The target is a bacterial DUF2190 family protein.

Target sequence: MGRQIGEQLAGRSILRLPVAKGTKLVDGDIVALNAEGYAVQASKAADLVAAGAAQEHADNTAGENGDCYVRVQRGVFVLKNEGDIKETDLLKPCYFAGPDSVTLTADGSSVAGKVFAVEGDVVAVDMF

Starting minibinder: DEDEYEEFRRELRAFYRFMRRQYRRFREKRKKNGGSKGNKKKKKLIIRFFIRVFIVNLENTPRNYRRYARNREYYEEYEEEIEEFEEELEEDD

Predicted starting complex, target first:
């Protein structure tokens, strides 16, 4: 489906995305688009499209889909390693295991990005 | 121009805040798990890893890479924040 419902600023790596109903995002949260194209916090769930990191607080807990927006930075981000990602997995897709963690196991989840670098308990995930 | 410069600074701040938040969450998890004495060396490795990723983002954001990624003035502006990260690690338990 469409990877962006919101507005991408020309020549920049920042997205302006509509926020899903019942969702609260804080500065630094990893953000994904749900199947309807609205921003949610990343989680172990199917049919998410990884977007990047929130640049601001956006609280839509009492609103409907798209009642507010959030700016999301694209880039390479450090997430927790569930323990199964090794240096030999460089450039492989990894999948959300939680709101700030990743695994190589795809079941019941969505691609978070590609493995960029590994340092024990943390993984740099390419979400460009 | 001035609009591109302000957007660059906003992107850097957003990414810097994200890295600090991720580091804090990682540190709190280690405190709950009863980190060992060797943790100071491991903490330094983790902070340097976070800093490496920060620099990668500086160099690989398309606009930043072409205009500002190799500008020494902007790197020097953020070197103090990088050292603040390292000091925060060395003083934490």
């Amino acid at each position: 489906m469409g990877r962006q419902i919101g507005e991408q600023l020309a020549g920049r790596s920042i997205l302006r995305l509509p926020v899903a109903k019942g969702t609260k995002l804080v500065d630094g949260d990893i953000v994904a688009l749900n199947a309807e194209g609205y921003a949610v916090q990343a989680s172990k769930a199917a049919d998410l499209v990884a977007a990047g990191a929130a640049q601001e607080h956006a609280d839509n807990t009492a609103g409907e889909n798209g009642d507010c927006y959030v700016r999301v930075q694209r880039g390479v981000f450090v997430l927790k390693n569930e323990g199964d990602i090794k240096e030999t997995d460089l450039l492989k897709p990894c999948y959300f295991a939680g709101p700030d963690s990743v695994t190589l196991t795809a079941d019941g989840s969505s691609v978070a990005g590609k493995v960029f670098a590994v340092e024990g308990d943390v993984v740099a995930v390419d979400m460009f | 121009d001035e609009d591109e410069y302000e957007e660059f600074r906003r992107e850097l701040r957003a990414f810097y805040r994200f890295m600090r938040r991720q580091y804090r969450r990682f540190r709190e998890k280690r405190k709950k798990n009863g980190g060992s004495k060797g943790n100071k060396k491991k903490k330094k490795l983790i902070i340097r890893f976070f800093i490496r990723v920060f620099i990668v983002n500086l160099e690989n954001t398309p606009r930043n890479y072409r205009r500002y990624a190799r500008n020494r003035e902007y790197y020097e502006e953020y070197e103090e924040e990088i050292e603040e990260f390292e000091e925060e690690l060395e003083e934490d338990d």

Every structure and binding effect here is computed; none is measured.

True or false: E11D+R25H makes the starting design a weaker binder.

Result: False; predicted binding barely shifts. Both substitutions sit in binder helix 1, but neither version can be placed reliably on the target. The starting design remains our best so far, the incumbent.

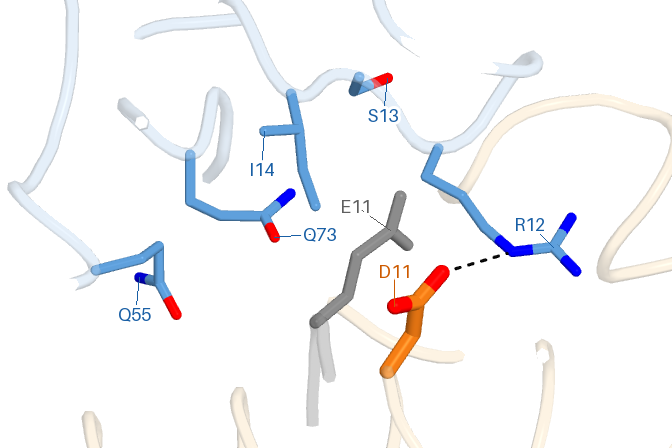
E11D near target R12, I14 and Q55, with the old side chain gray, the new one orange and target residues blue. Dashes in these pictures mark polar contacts in a single prediction; only those that persist from model to model count as bonds in the text.

Suppose we swap in Q22R+T61V+F85L. Is that an upgrade?

Result: No, the prediction is a wash, and the incumbent stays. This variant does find a definite position: R22, in helix 1, hydrogen-bonds to the backbone of target G28 and V78 and rests against target F77. Binder V61 and L85 make no lasting contact.

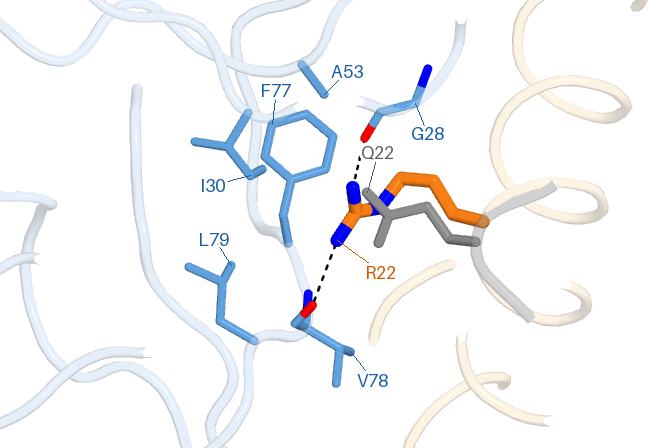
Q22R near target G28, F77 and V78, with the old binder laid onto the new pose.

Can you tell me whether E4Y+F49Y improves or worsens binding?

Result: It worsens predicted binding. The tyrosines enter helices 1 and 2, but with neither design docking convincingly, contacts cannot tell us why.

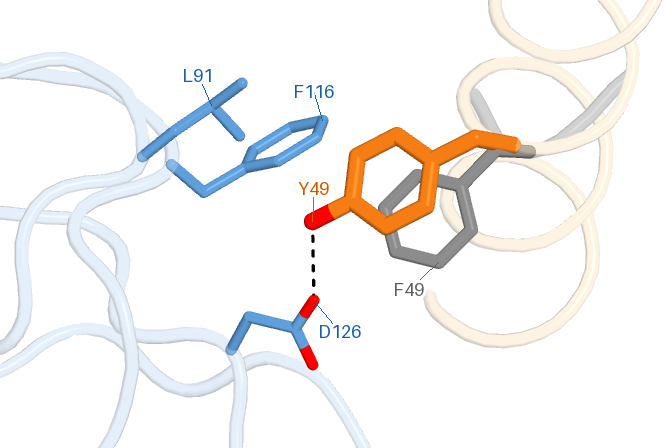
F49Y near target L91, F116 and D126, with the old binder overlaid on the new pose.

Weaker or stronger: the binder with D3E+E11H?

Result: Neither, as modelled. Lengthening one acid in helix 1 and replacing another with histidine leaves the binder's placement uncertain.

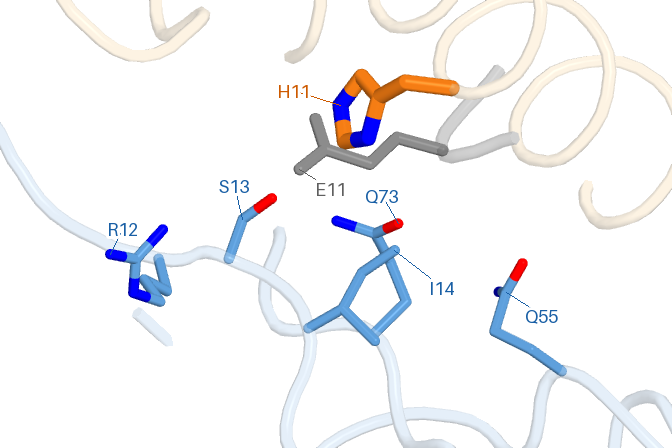
E11H near target R12, I14 and Q73.

A quick check on F18E+L45Y+N57Q: gain, loss, or wash?

Result: A predicted loss. Helix 1 trades an aromatic ring for a charge and helix 2 takes two larger side chains, but there is no dependable interface to interpret.

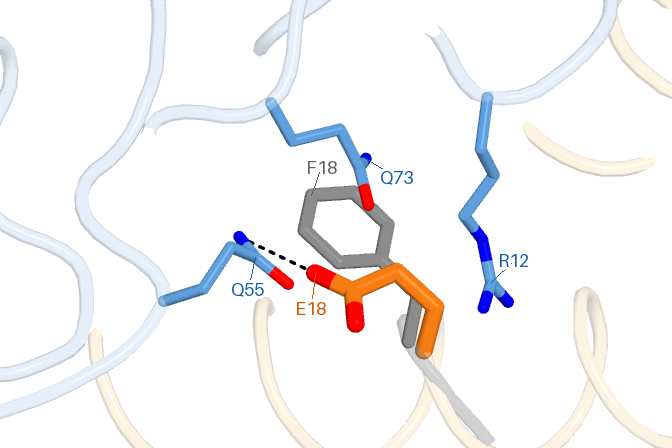
F18E near target R12, Q55 and Q73, with the old binder superimposed on the new pose.

True or false: A14W+K29W weakens binding.

Result: False; predicted binding becomes far stronger, and this is the new incumbent. The binder now has a well-defined seat. In helix 1, W14 hydrogen-bonds to target D27 and lies against target A53, Q55 and Q73, while W29 meets target K80 and D121. Tryptophan offers a broad surface and a hydrogen-bond donor, so the pair plausibly anchors the helix, though we cannot divide the credit.

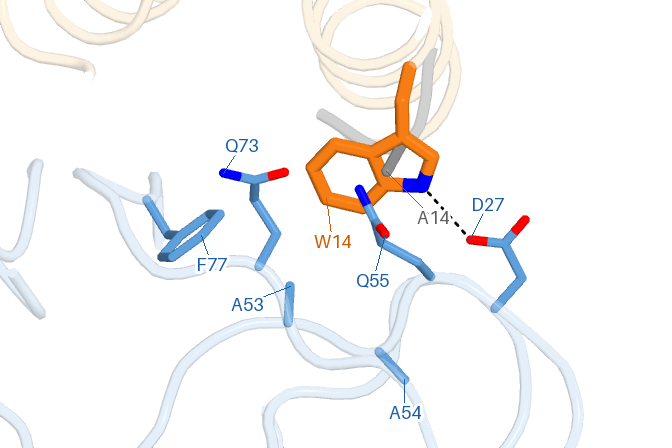
A14W among target D27, A53, Q55 and Q73.

Suppose we introduce F15I+N57I. Would that be an upgrade?

Result: No, a predicted downgrade. Binder F15 leans on target Q73, a contact isoleucine loses. In helix 2, I57 still touches target V76, but its side chain cannot make asparagine's hydrogen bond to that backbone. Binder W14 also leaves target A53, and binder R63 nears the similarly charged target R12. Any of these could contribute.

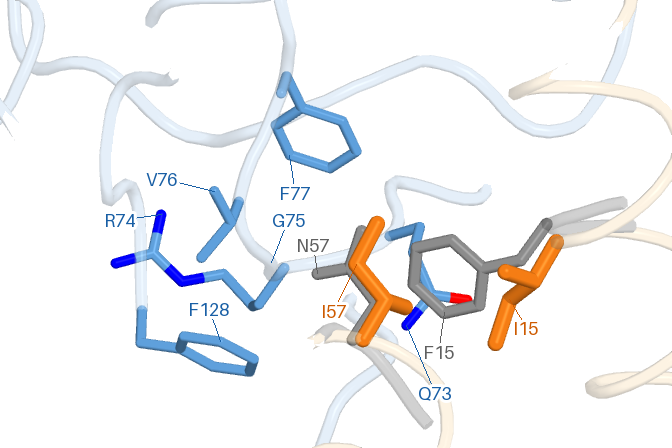
N57I and F15I with target Q73, V76 and F77.

Does R30Q+L45R improve or worsen binding?

Result: It improves predicted binding, and both substitutions carry forward. In helix 2, L45 only grazes target E119, whereas R45 lies against it and forms a salt bridge. In helix 1, Q30 gives up arginine's packing and salt bridge with target D121. One charge pair appears as another disappears, and this step cannot separate their effects.

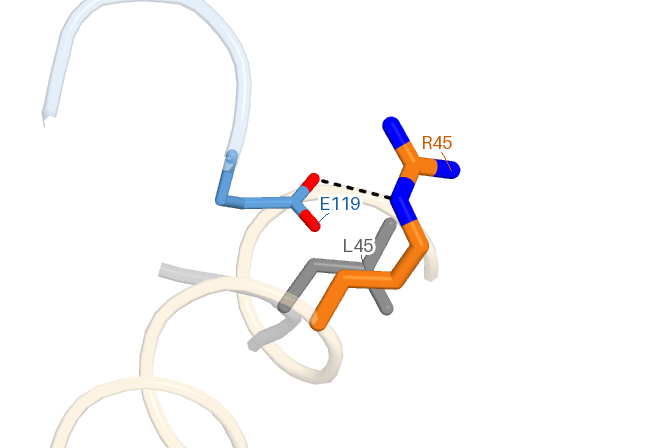
L45R beside target E119.

Weaker or stronger: the incumbent with F15I+Q22L?

Result: Far weaker, by prediction. Binder I15 again loses target Q73, while L22 sits against target V78, which glutamine only brushes. Two setbacks now share F15I, suggesting that the ring matters, but each includes a second substitution that may also hurt.

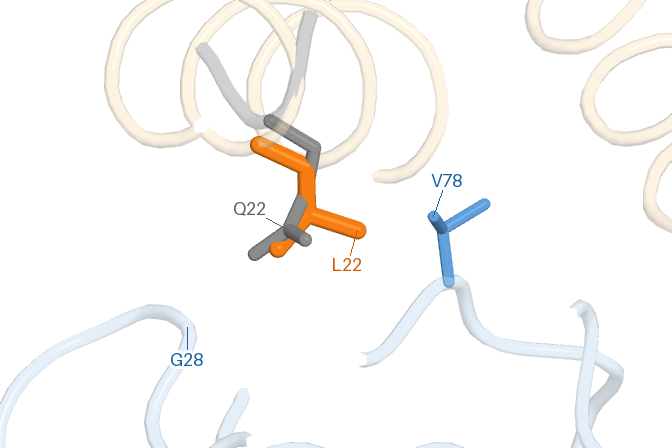
Q22L near target G28 and V78.

A quick check on R45E: gain, loss, or wash?

Result: A computed wash. The binder exchanges its salt bridge to target E119 for a negative charge close to that acid. You might expect a penalty; its absence suggests that the bridge contributes little. The incumbent keeps R45.

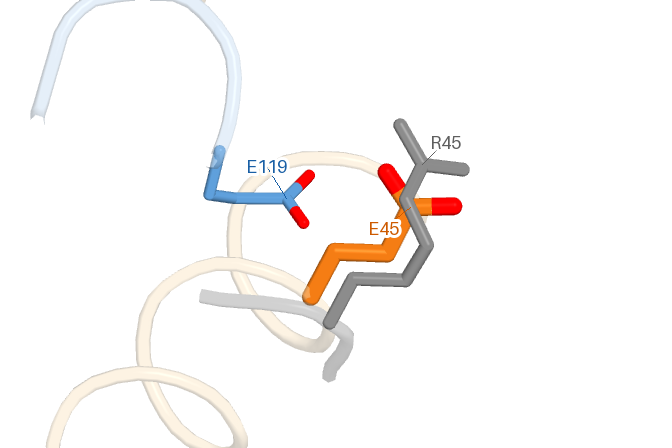
R45E beside target E119.

True or false: N57S makes a weaker binder.

Result: True, and the predicted drop is large. Serine retains a hydrogen bond to the backbone of target V76 but loses asparagine's snug contact with that residue. Binder E11 also leaves target I14, and new contacts from binder F50 to target V122 and binder V53 to target F77 and A124 do not compensate. Alongside N57I, this suggests that position 57 needs bonding and packing together.

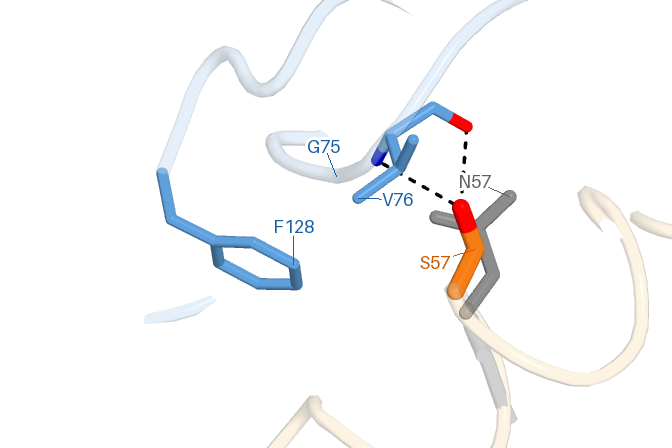
N57S near target G75, V76 and F128.

Suppose we put in E4R+E7D+Q22H. Is that an upgrade?

Result: No, a modelled downgrade. Along helix 1, R4 loses a glancing contact with target R3, and D7 loses the salt bridge to target R71, perhaps because aspartate is shorter. Binder H22 gains a hydrogen bond to the backbone of target G28. No single substitution can be blamed.

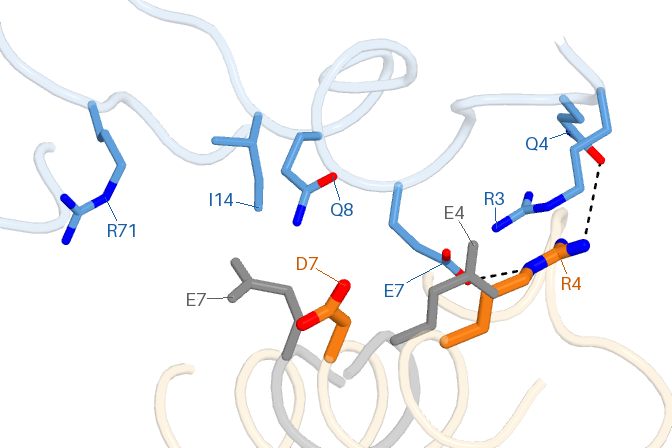
E7D and E4R near target R3, I14 and R71.

Can you tell whether F26I improves or worsens binding?

Result: It improves computed binding and joins the incumbent. In helix 1, F26 touches target D121 and V122; I26 keeps V122 and meets target K80. Binder Q30 now settles against target D121 with a hydrogen bond, although binder I46 loses target E119. The smaller side chain may give Q30 room to engage.

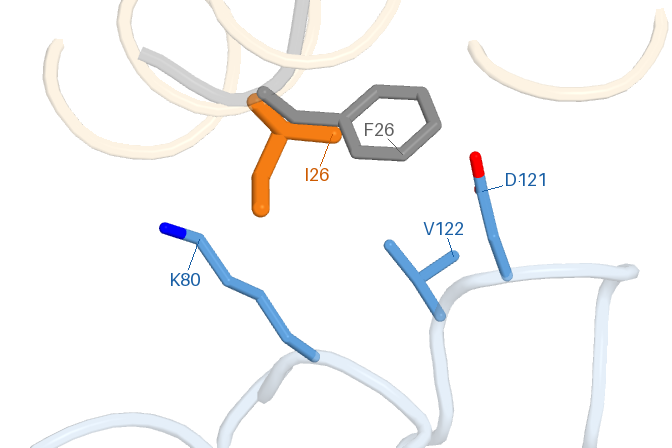
F26I among target K80, D121 and V122.

Weaker or stronger: the binder with F18T+K32E+E76R?

Result: Neither, in the prediction. Binder F18 covers target G28, A53 and F77, whereas T18 only skims target D27 and G28. Meanwhile binder Q22 gains a hydrogen bond to the backbone of target V78. Binder positions 32 and 76 have no persistent target contact before or after.

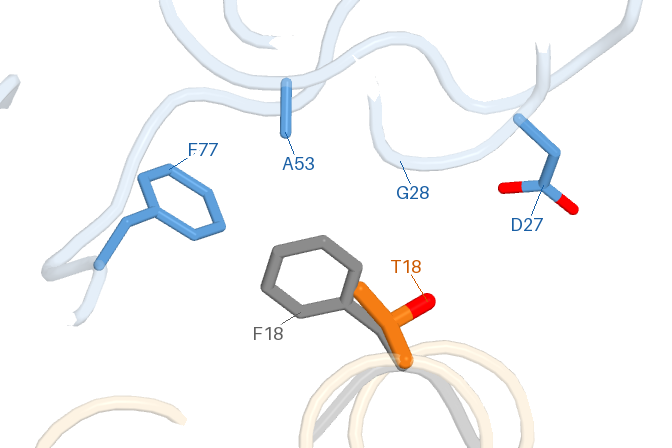
F18T near target D27, G28, A53 and F77.

And F18T alone: gain, loss, or wash?

Result: Another predicted wash, so F18 stays. The ring's contacts again vanish, leaving a light touch on target D27, and binder Q22 again bonds to the backbone of target V78. That bond may offset the lost packing, or the ring may matter less than it appears to.

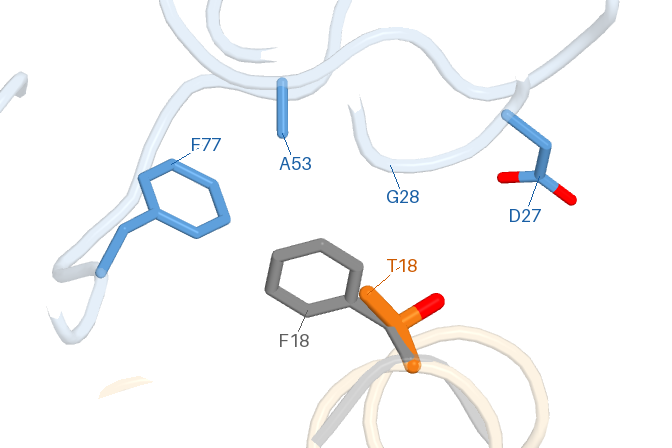
F18T alone, with target D27, G28, A53 and F77.

True or false: R45Y weakens binding.

Result: False; modelled binding hardly moves, and the incumbent stands. Tyrosine loses the salt bridge and scarcely reaches target E119. Since arginine, glutamate and tyrosine fare alike, the earlier gain from R30Q+L45R may owe more to Q30, or to removing leucine, than to charge pairing.

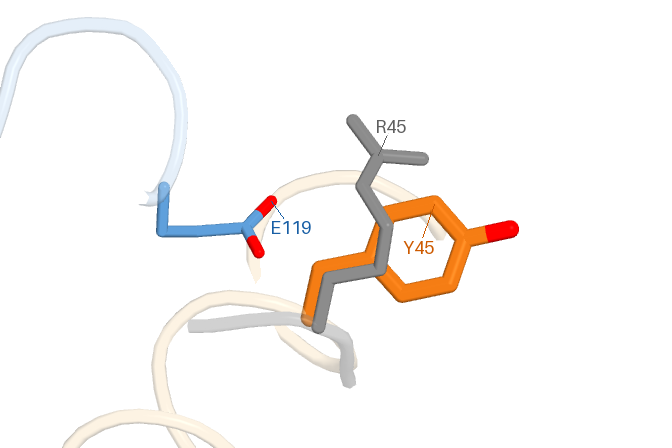
R45Y beside target E119.

Suppose we swap in Q22K+S36G+F54L. Would that be an upgrade?

Result: Yes, a predicted upgrade, and all three are kept. Binder Q22 only brushes target G28 and V78, while K22 donates a hydrogen bond to the V78 backbone, perhaps helped by its longer reach. Binder positions 36, in a loop, and 54, in helix 2, hold no steady contact either way. A backbone hydrogen bond also appears between binder T61 and target S13, and the credit belongs to the set.

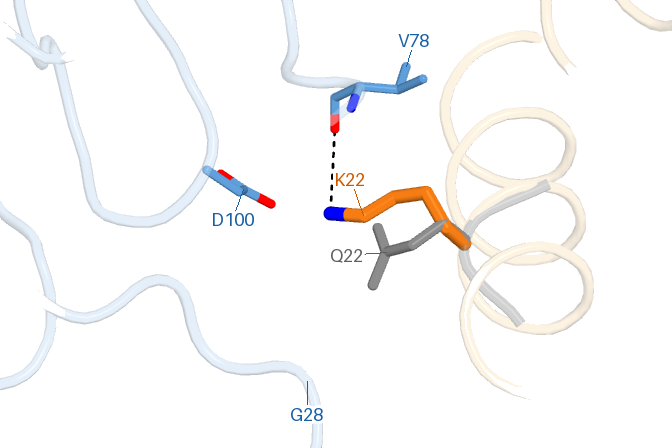
Q22K near target G28, V78 and D100.

Does E6R+R9L improve or worsen binding?

Result: It worsens predicted binding and is dropped. Neither helix 1 position engages the target steadily before or after, so the contacts do not explain the loss.

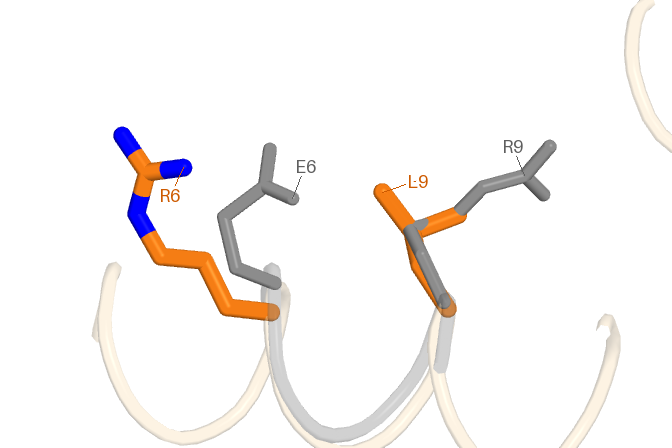
E6R and R9L, with no target residue close enough to draw.

The best design overall carries A14W+Q22K+F26I+K29W+R30Q+S36G+L45R+F54L. It is predicted to bind far better than the start, through a confidently modelled interface.

Final sequence: DEDEYEEFRRELRWFYRFMRRKYRRIREWQKKNGGGKGNKKKKKRIIRFFIRVLIVNLENTPRNYRRYARNREYYEEYEEEIEEFEEELEEDD

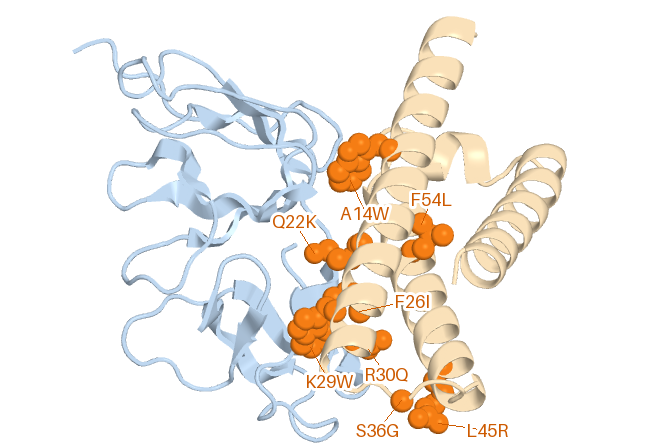
The final complex, with the target pale blue, the binder pale orange and side chains that differ from the start as orange spheres.

So what does this target want from a binder? The predictions favor two helices laid against its strands and neighboring loops. On binder helix 1, they favor tryptophans at 14 and 29, tested only together, and isoleucine over phenylalanine at 26, with Q30 bonding to target D121. They also support F15 against target Q73 and K22 reaching the backbone of target V78, though neither is tested alone. Binder R17 and R21 pair with target D27, but are never varied.

On helix 2, the clearest predicted preference is asparagine at 57, which both fits against target V76 and bonds to its backbone. Binder F49, F50, V53 and V56 supply a hydrophobic face over target V76, V78, F116 and nearby residues, while binder N60 and T61 meet target F128; their individual worth is untested.

The predictions argue against serine at binder position 57 and, less directly, against isoleucine at 15 or 57. They tolerate threonine at 18 and either charge at 45, so a conspicuous ring contact or salt bridge need not be an essential one.